The target is a Rieske (2Fe-2S) protein from an Omnitrophica bacterium.

Target sequence: MPEYIPVFDVQDLPEEGLKALEVNGRAILIGRVNHQLVAFLDRCPHAAKPLKIGKLRGTELKCAWHGWTFDVLTGKSVPDHPAFRLTQYPVKIEGSKVLIIPPEPPQTSSL

Starting nanobody, numbered sequentially along the chain: QVQLQESGGGLVQPGGSLRLSCAASGTIISKNLMGWYRQAPGKERELVASINSEDIRVYAESVEGRFTISRDNVKNTLYLQMNSLKPEDTAMYYCRDLDTDSWGQGTQVTVSS

Predicted starting complex, target first:
Amino acid sequence: MPEYIPVFDVQDLPEEGLKALEVNGRAILIGRVNHQLVAFLDRCPHAAKPLKIGKLRGTELKCAWHGWTFDVLTGKSVPDHPAFRLTQYPVKIEGSKVLIIPPEPPQTSSL
Amino acid sequence: QVQLQESGGGLVQPGGSLRLSCAASGTIISKNLMGWYRQAPGKERELVASINSEDIRVYAESVEGRFTISRDNVKNTLYLQMNSLKPEDTAMYYCRDLDTDSWGQGTQVTVSS
């Protein structure tokens, strides 16, 4: 049922790195890492704090709160703890547009 | 021919509100990916908000919770409600139809005390 929807222009993403956006009411980190598109919830699965201020080295993003590290291509923690993985969203480019299978809106959304 | 005309900019105090409008002709904005962009002096143009045909909305992190993108499909008009304005929001604001790659001429928003 979820479908890819166009959300913005490919030129609105950095050539390399992550950009913080709100998509359908959810804070999302989206961008290009190691030449691959990634999109995931801006929320550390361990600490429930934003990931946007963490350090990205290669494909590994270190959370600033407790220092947990996640591979942004796979969503896995390093070392892998299956209960603590990034919430990832499928993302692709078609023509000049970035398309995402969007997050569900927050539970308190009236629409 | 696609035409986009912005209005509603002006001078406002910090904490104030403005509503920008973008009247569109030659395109049906309810079927397209529409966006608001801004460009501050000395800076590159940046995405502020977008809305697609499914009403999926995207906002830049810097405006989240303060700005709301919407449209009136009968009037074929795109809106940007800007609340809790800050001096950092000072910029020329542009309406864009991303399906036709069309831009408006812009409307100036200036936030100063």

All structures and binding effects here are model predictions rather than measurements, and experiments might show something different.

The first mutant carries N32R in CDR1, and predicted affinity increases greatly. Neither Asn32 nor its replacement makes a lasting contact with the target. Nearby, the binder's Leu33 gains packing against target Lys97, so the effect may be indirect, though the contacts do little to explain its size. N32R is carried forward.

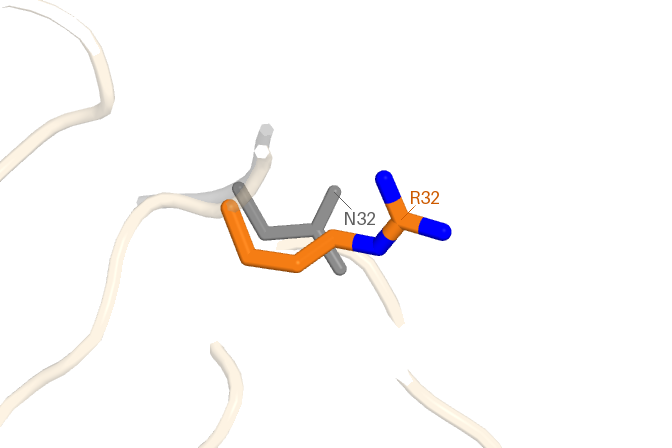
N32R, with no target residue near enough to draw; close-ups show the old side chain in gray, the new one in orange and target residues in blue. Throughout, dashed lines are the polar contacts of just the one model drawn; the text counts only contacts that most of the models share.

With D99Q added in CDR3, computed binding goes down sharply. The binder's Asp99 forms a salt bridge with target Lys97, which a neutral glutamine cannot reproduce, and the mutant has no reliably placed complex. The charge pair may be an important support in this background, and Asp99 stays.

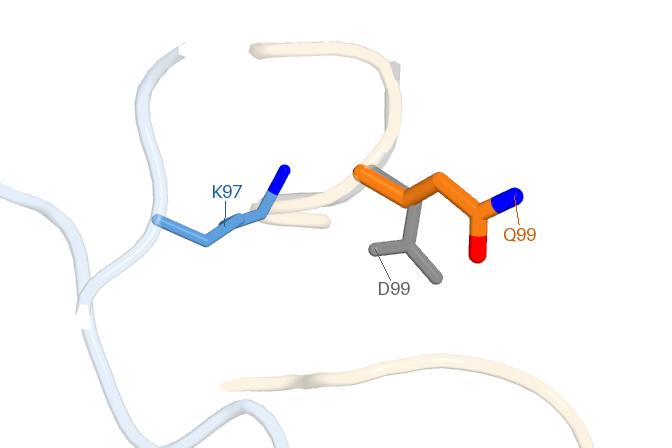
D99Q laid onto the earlier design's pose, beside target Lys97.

The CDR2 substitution E54K gives a better predicted binder. Glu54 only grazes target Ile5, whereas the lysine packs against it and forms a salt bridge with target Glu3. Lysine plausibly suits both neighbors, offering a hydrocarbon stem to the isoleucine and a positive tip to the acid. The running best is now N32R/E54K.

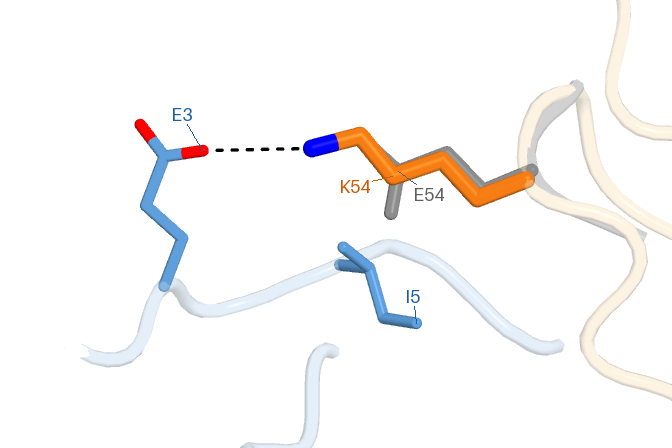
E54K with target Glu3 and Ile5.

S50G, also in CDR2, causes a large decrease in predicted affinity. The binder's Ser50 hydrogen-bonds to the backbone of target Val7, and with glycine no dependable pose emerges. Glycine removes the hydroxyl and makes the chain more flexible, either of which could loosen the fit against this target strand. Serine is retained.

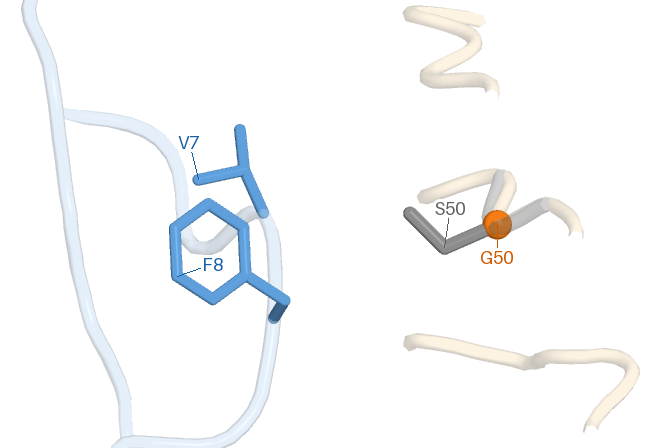
S50G with target Val7 and Phe8.

The K54R mutant is a far poorer predicted binder than the running best. Arginine keeps the salt bridge to target Glu3 but gives up lysine's packing on target Ile5. Positive charge alone is evidently insufficient, and the broad guanidinium group may be unable to reach the acid while its stem lies against the isoleucine. Lys54 stays.

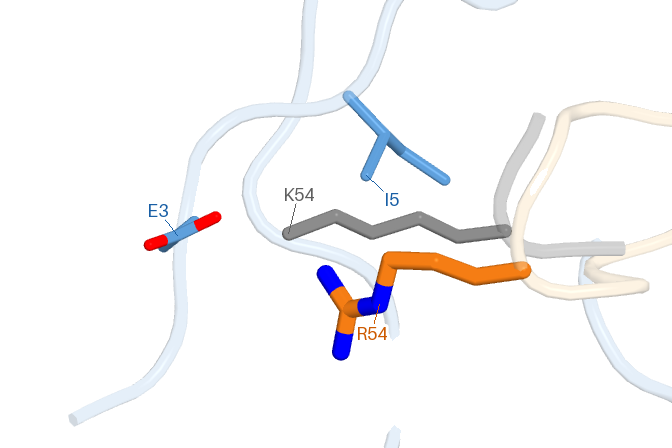
K54R with target Glu3 and Ile5.

When L33F is made in CDR1, computed binding goes down steeply. The binder's Leu33 rests against target Pro6, Val7 and Lys97, while the phenylalanine mutant cannot be positioned with confidence. Both residues are hydrophobic, so the likely difficulty is fitting a larger, rigid ring into the space leucine occupies. The substitution is dropped.

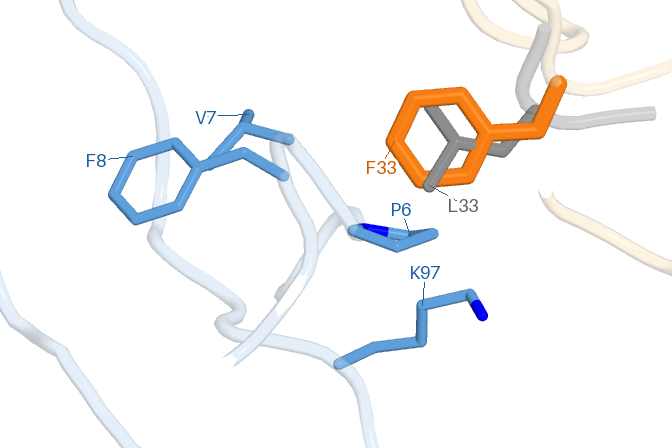
L33F with target Pro6, Val7, Phe8 and Lys97.

Predicted affinity also decreases greatly with I56F in CDR2. The binder's Ile56 nestles among target Ile5, Asn24 and Pro102, and the aromatic replacement leaves the binding arrangement uncertain. A compact, branched side chain probably fits between these separate stretches of the target better than a ring does. Ile56 is kept.

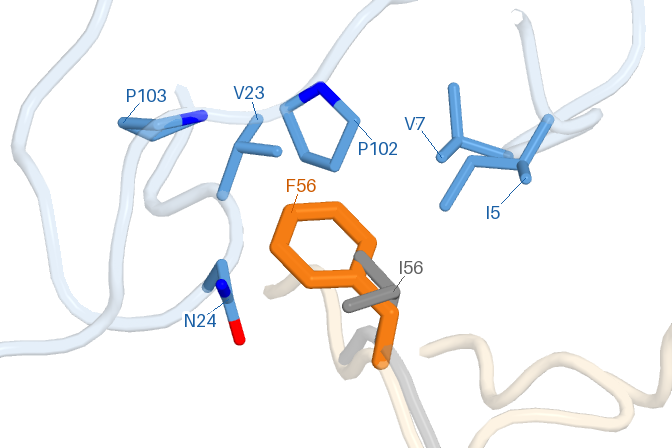
I56F laid onto the earlier design's pose, with target Ile5, Val7, Val23, Asn24, Pro102 and Pro103.

L33N yields a much poorer predicted binder. Of leucine's partners on the target, asparagine keeps Pro6 and loses Val7 and Lys97. The pose shifts, and the binder's framework residues Tyr37 and Leu47 part from target Asp12. The binder's Leu98 gains packing on target Pro6, but its Arg96 comes close to the like charge of target Lys97. Leucine's nonpolar bulk seems to help seat the whole nanobody, and it remains in place.

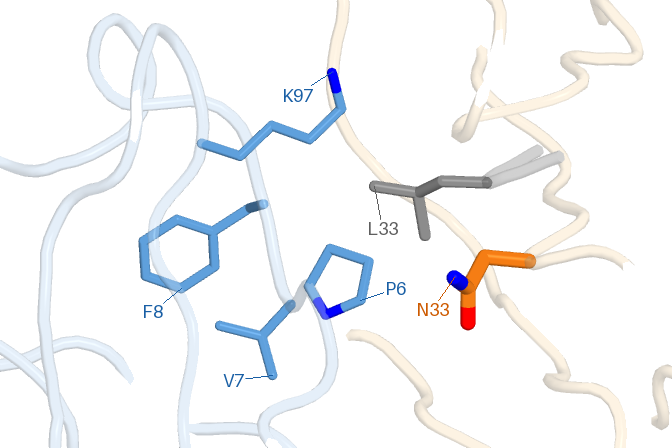
L33N with target Pro6, Val7, Phe8 and Lys97.

With Y59P in CDR2, computed binding goes down by a wide margin. The binder's Tyr59 packs on target Glu22, and their backbones share a hydrogen bond. Proline lacks a backbone NH and fits poorly in strands, so it probably disrupts this pairing as well as removing the aromatic ring. No trustworthy pose is found, and tyrosine stays.

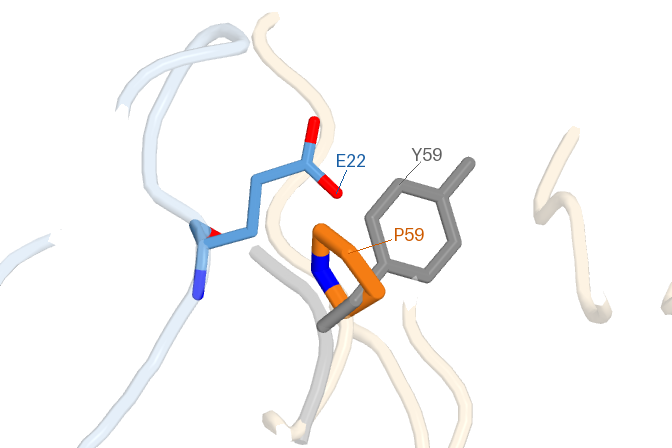
Y59P laid onto the earlier design's pose, beside target Glu22.

The L33G mutant shows a large decrease in predicted affinity. Glycine has no side chain to lay against target Pro6, Val7 and Lys97, and the complex is no longer well defined. Together with the phenylalanine and asparagine mutants, this suggests that the site needs a nonpolar group of about leucine's size. The running best is unchanged.

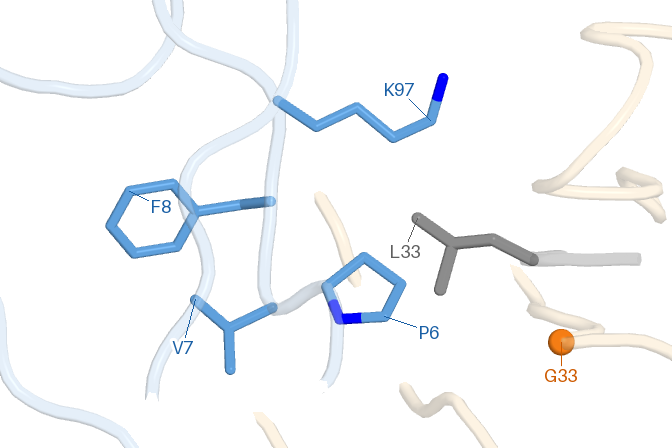
L33G with target Pro6, Val7, Phe8 and Lys97.

R57H in CDR2 makes a far poorer predicted binder. The binder's Arg57 meets the target through a hydrogen bond between its backbone and that of target Asn24. Histidine could in principle do the same, yet the mutant has no convincing pose, so the contacts leave this result unexplained. Arginine is retained.

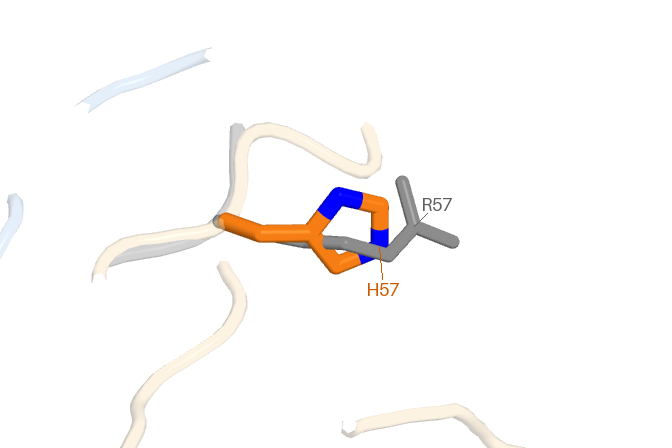
R57H laid onto the earlier design's pose, with no target residue near enough to draw.

On making I56L, computed binding goes down markedly. Leucine still packs against target Asn24 and Pro102 but loses target Ile5, and the binder's Asn52 loses its hydrogen bond to the backbone of target Pro6. Leucine and phenylalanine both lack isoleucine's branch next to the backbone, which may help hold this part of CDR2 in shape. The substitution is discarded.

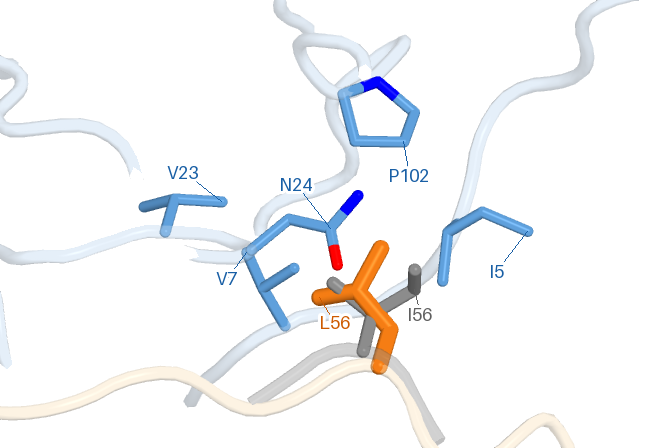
I56L with target Ile5, Val7, Val23, Asn24 and Pro102.

Predicted affinity decreases steeply for V58K in CDR2. The binder's Val58 sits in a hydrophobic patch formed by target Val7, Phe8, Leu21 and Val23. A long, charged lysine would be costly to bury there, which may be why the mutant finds no reliable placement. Valine stays.

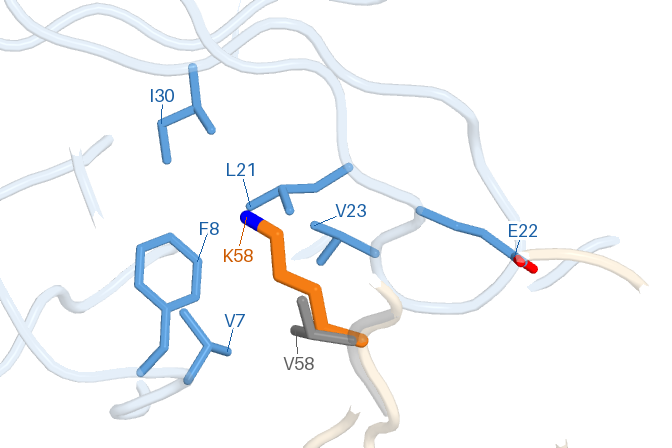
V58K laid onto the earlier design's pose, with target Val7, Phe8, Leu21, Glu22, Val23 and Ile30.

D99Q is now made on N32R/E54K, and the mutant is a better predicted binder. In this background the binder's Asp99 only brushes target Lys97, as does the glutamine, so there is no salt bridge to lose. That may explain why the earlier penalty disappears, although the contacts do not account for the gain. A substitution's effect can thus depend on the rest of the sequence. The running best becomes N32R/E54K/D99Q.

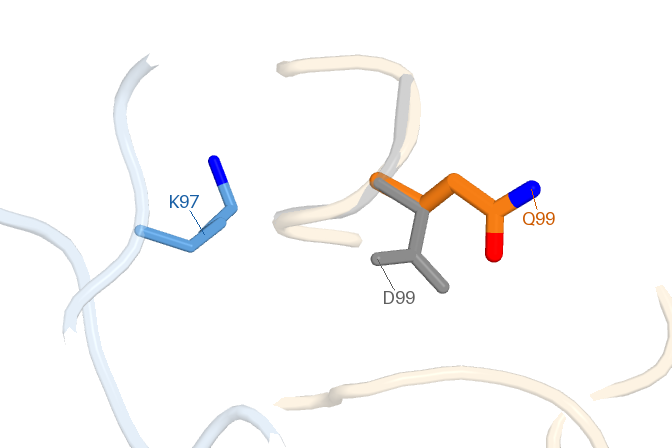
D99Q beside target Lys97.

With R96L in CDR3, computed binding goes down a long way. The binder's Arg96 forms a salt bridge with target Asp9, whereas leucine makes no persistent contact. Packing is also lost between binder Leu47 and target Asp12, binder Lys54 and target Ile5, and binder Val58 and target Phe8. These scattered losses suggest that the charge pair steadies the wider interface, and Arg96 is kept.

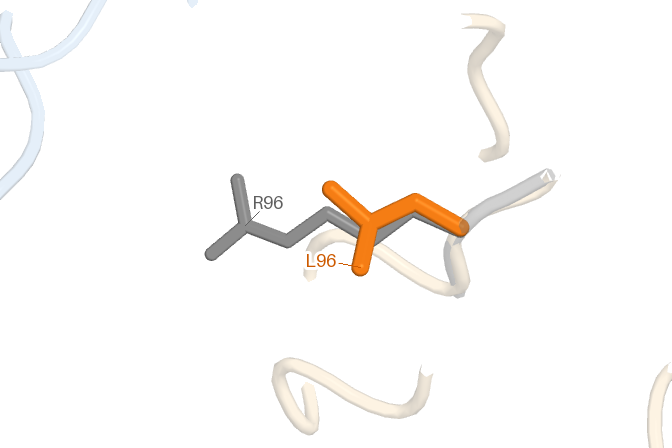
R96L with the old binder laid onto the new pose and no target residue near enough to draw.

V58I produces a much poorer predicted binder. Isoleucine preserves valine's nonpolar, branched character and adds just one carbon, yet no clear pose remains. The patch formed by target Val7, Phe8, Leu21 and Val23 appears to have little spare room, so size may have counted against lysine too. Val58 is retained.

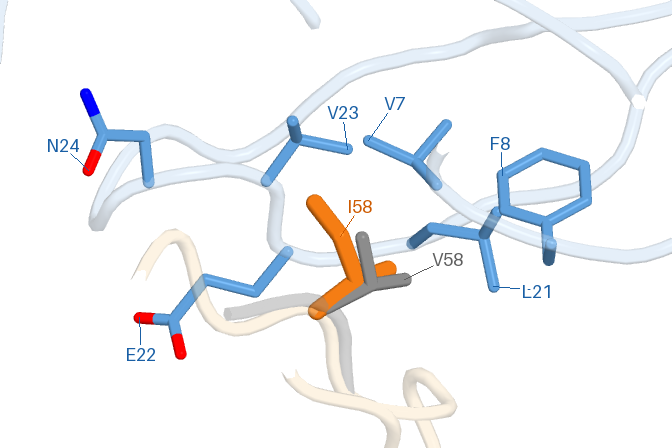
V58I laid onto the earlier design's pose, with target Val7, Phe8, Leu21, Glu22, Val23 and Asn24.

For Y59Q, predicted affinity decreases, though less drastically than with proline. Glutamine keeps the backbone pairing with target Glu22 and replaces tyrosine's packing with another hydrogen bond to that residue. The binder's Glu64 also loses its contact with target Glu22, removing both some packing and a close approach of like charges. The aromatic surface seems to be worth more than the new bond and the reduced repulsion, so Tyr59 stays.

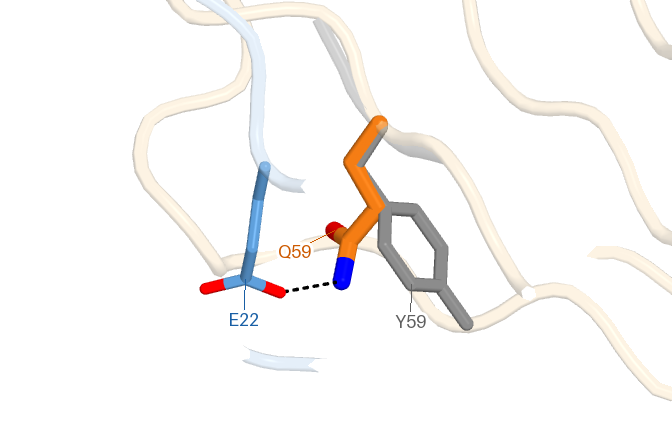
Y59Q beside target Glu22.

Y59P is repeated on N32R/E54K/D99Q, and computed binding again goes down sharply. Tyrosine's backbone bond and packing with target Glu22 give way to an unresolved pose. Proline probably interferes with the backbone pairing that glutamine preserves, whichever residue occupies binder position 99. It is again discarded.

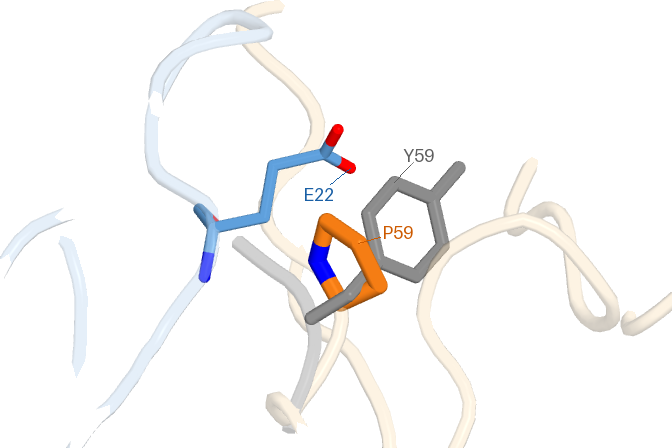
Y59P laid onto the earlier design's pose, next to target Glu22.

The R96E mutant is a far poorer predicted binder. It puts a negative charge where arginine pairs with target Asp9, and the complex can no longer be placed reliably. Leucine merely removes the attraction, while glutamate probably adds repulsion, so both results point to a need for positive charge here. Arg96 remains.

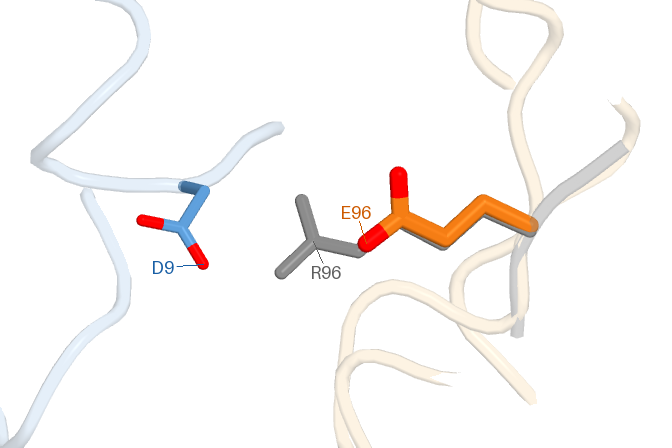
R96E laid onto the earlier design's pose, beside target Asp9.

The best design overall is N32R/E54K/D99Q, a far better predicted binder than the starting nanobody, with a confidently modelled interface.

Final sequence: QVQLQESGGGLVQPGGSLRLSCAASGTIISKRLMGWYRQAPGKERELVASINSKDIRVYAESVEGRFTISRDNVKNTLYLQMNSLKPEDTAMYYCRDLQTDSWGQGTQVTVSS

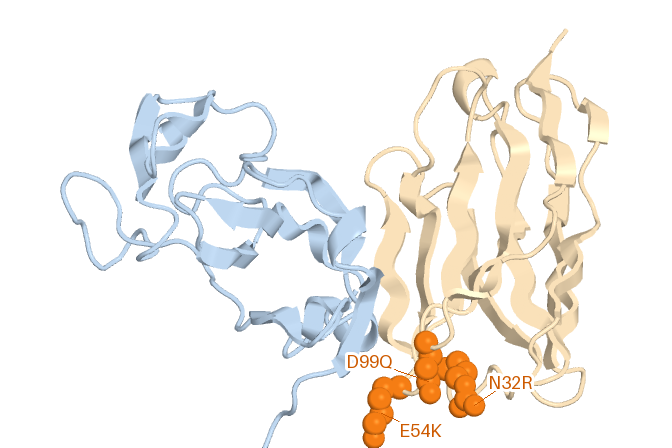
The whole final complex, with the target in pale blue, the binder in pale orange and the side chains that differ from the start as orange spheres.

Against this target, the predictions favor closely fitted nonpolar side chains: binder Val58 in the patch of target Val7, Phe8, Leu21 and Val23, binder Leu33 against target Pro6, Val7 and Lys97, and binder Ile56 beside target Asn24 and Pro102. They also favor hydrogen bonds to the target's exposed backbone, from binder Ser50 to Val7, Asn52 to Pro6, Arg57 to Asn24 and Tyr59 to Glu22, with tyrosine's ring adding packing.

The target's acidic Asp9 and Glu3 are best met by binder Arg96 and Lys54 respectively, the lysine also covering target Ile5. Arginine at binder position 32 helps without a direct contact, and glutamine at 99 is favored only in the background containing Lys54, where the salt bridge to target Lys97 has already faded. Binder Tyr37 and Leu47 near target Asp12, Glu61 near target Lys52 and Leu98 against target Phe8 extend the interface, though their alternatives are untested.

In the binder, the predictions argue against changing size or branching at 33, 56 and 58, placing polar or charged groups in the nonpolar sites, putting glycine at 50 or proline at 59, and removing the positive charge at 96. Even swaps that look conservative, such as K54R, R57H, I56L and V58I, carry large predicted costs, so a side chain's shape appears to matter as much as its chemical class.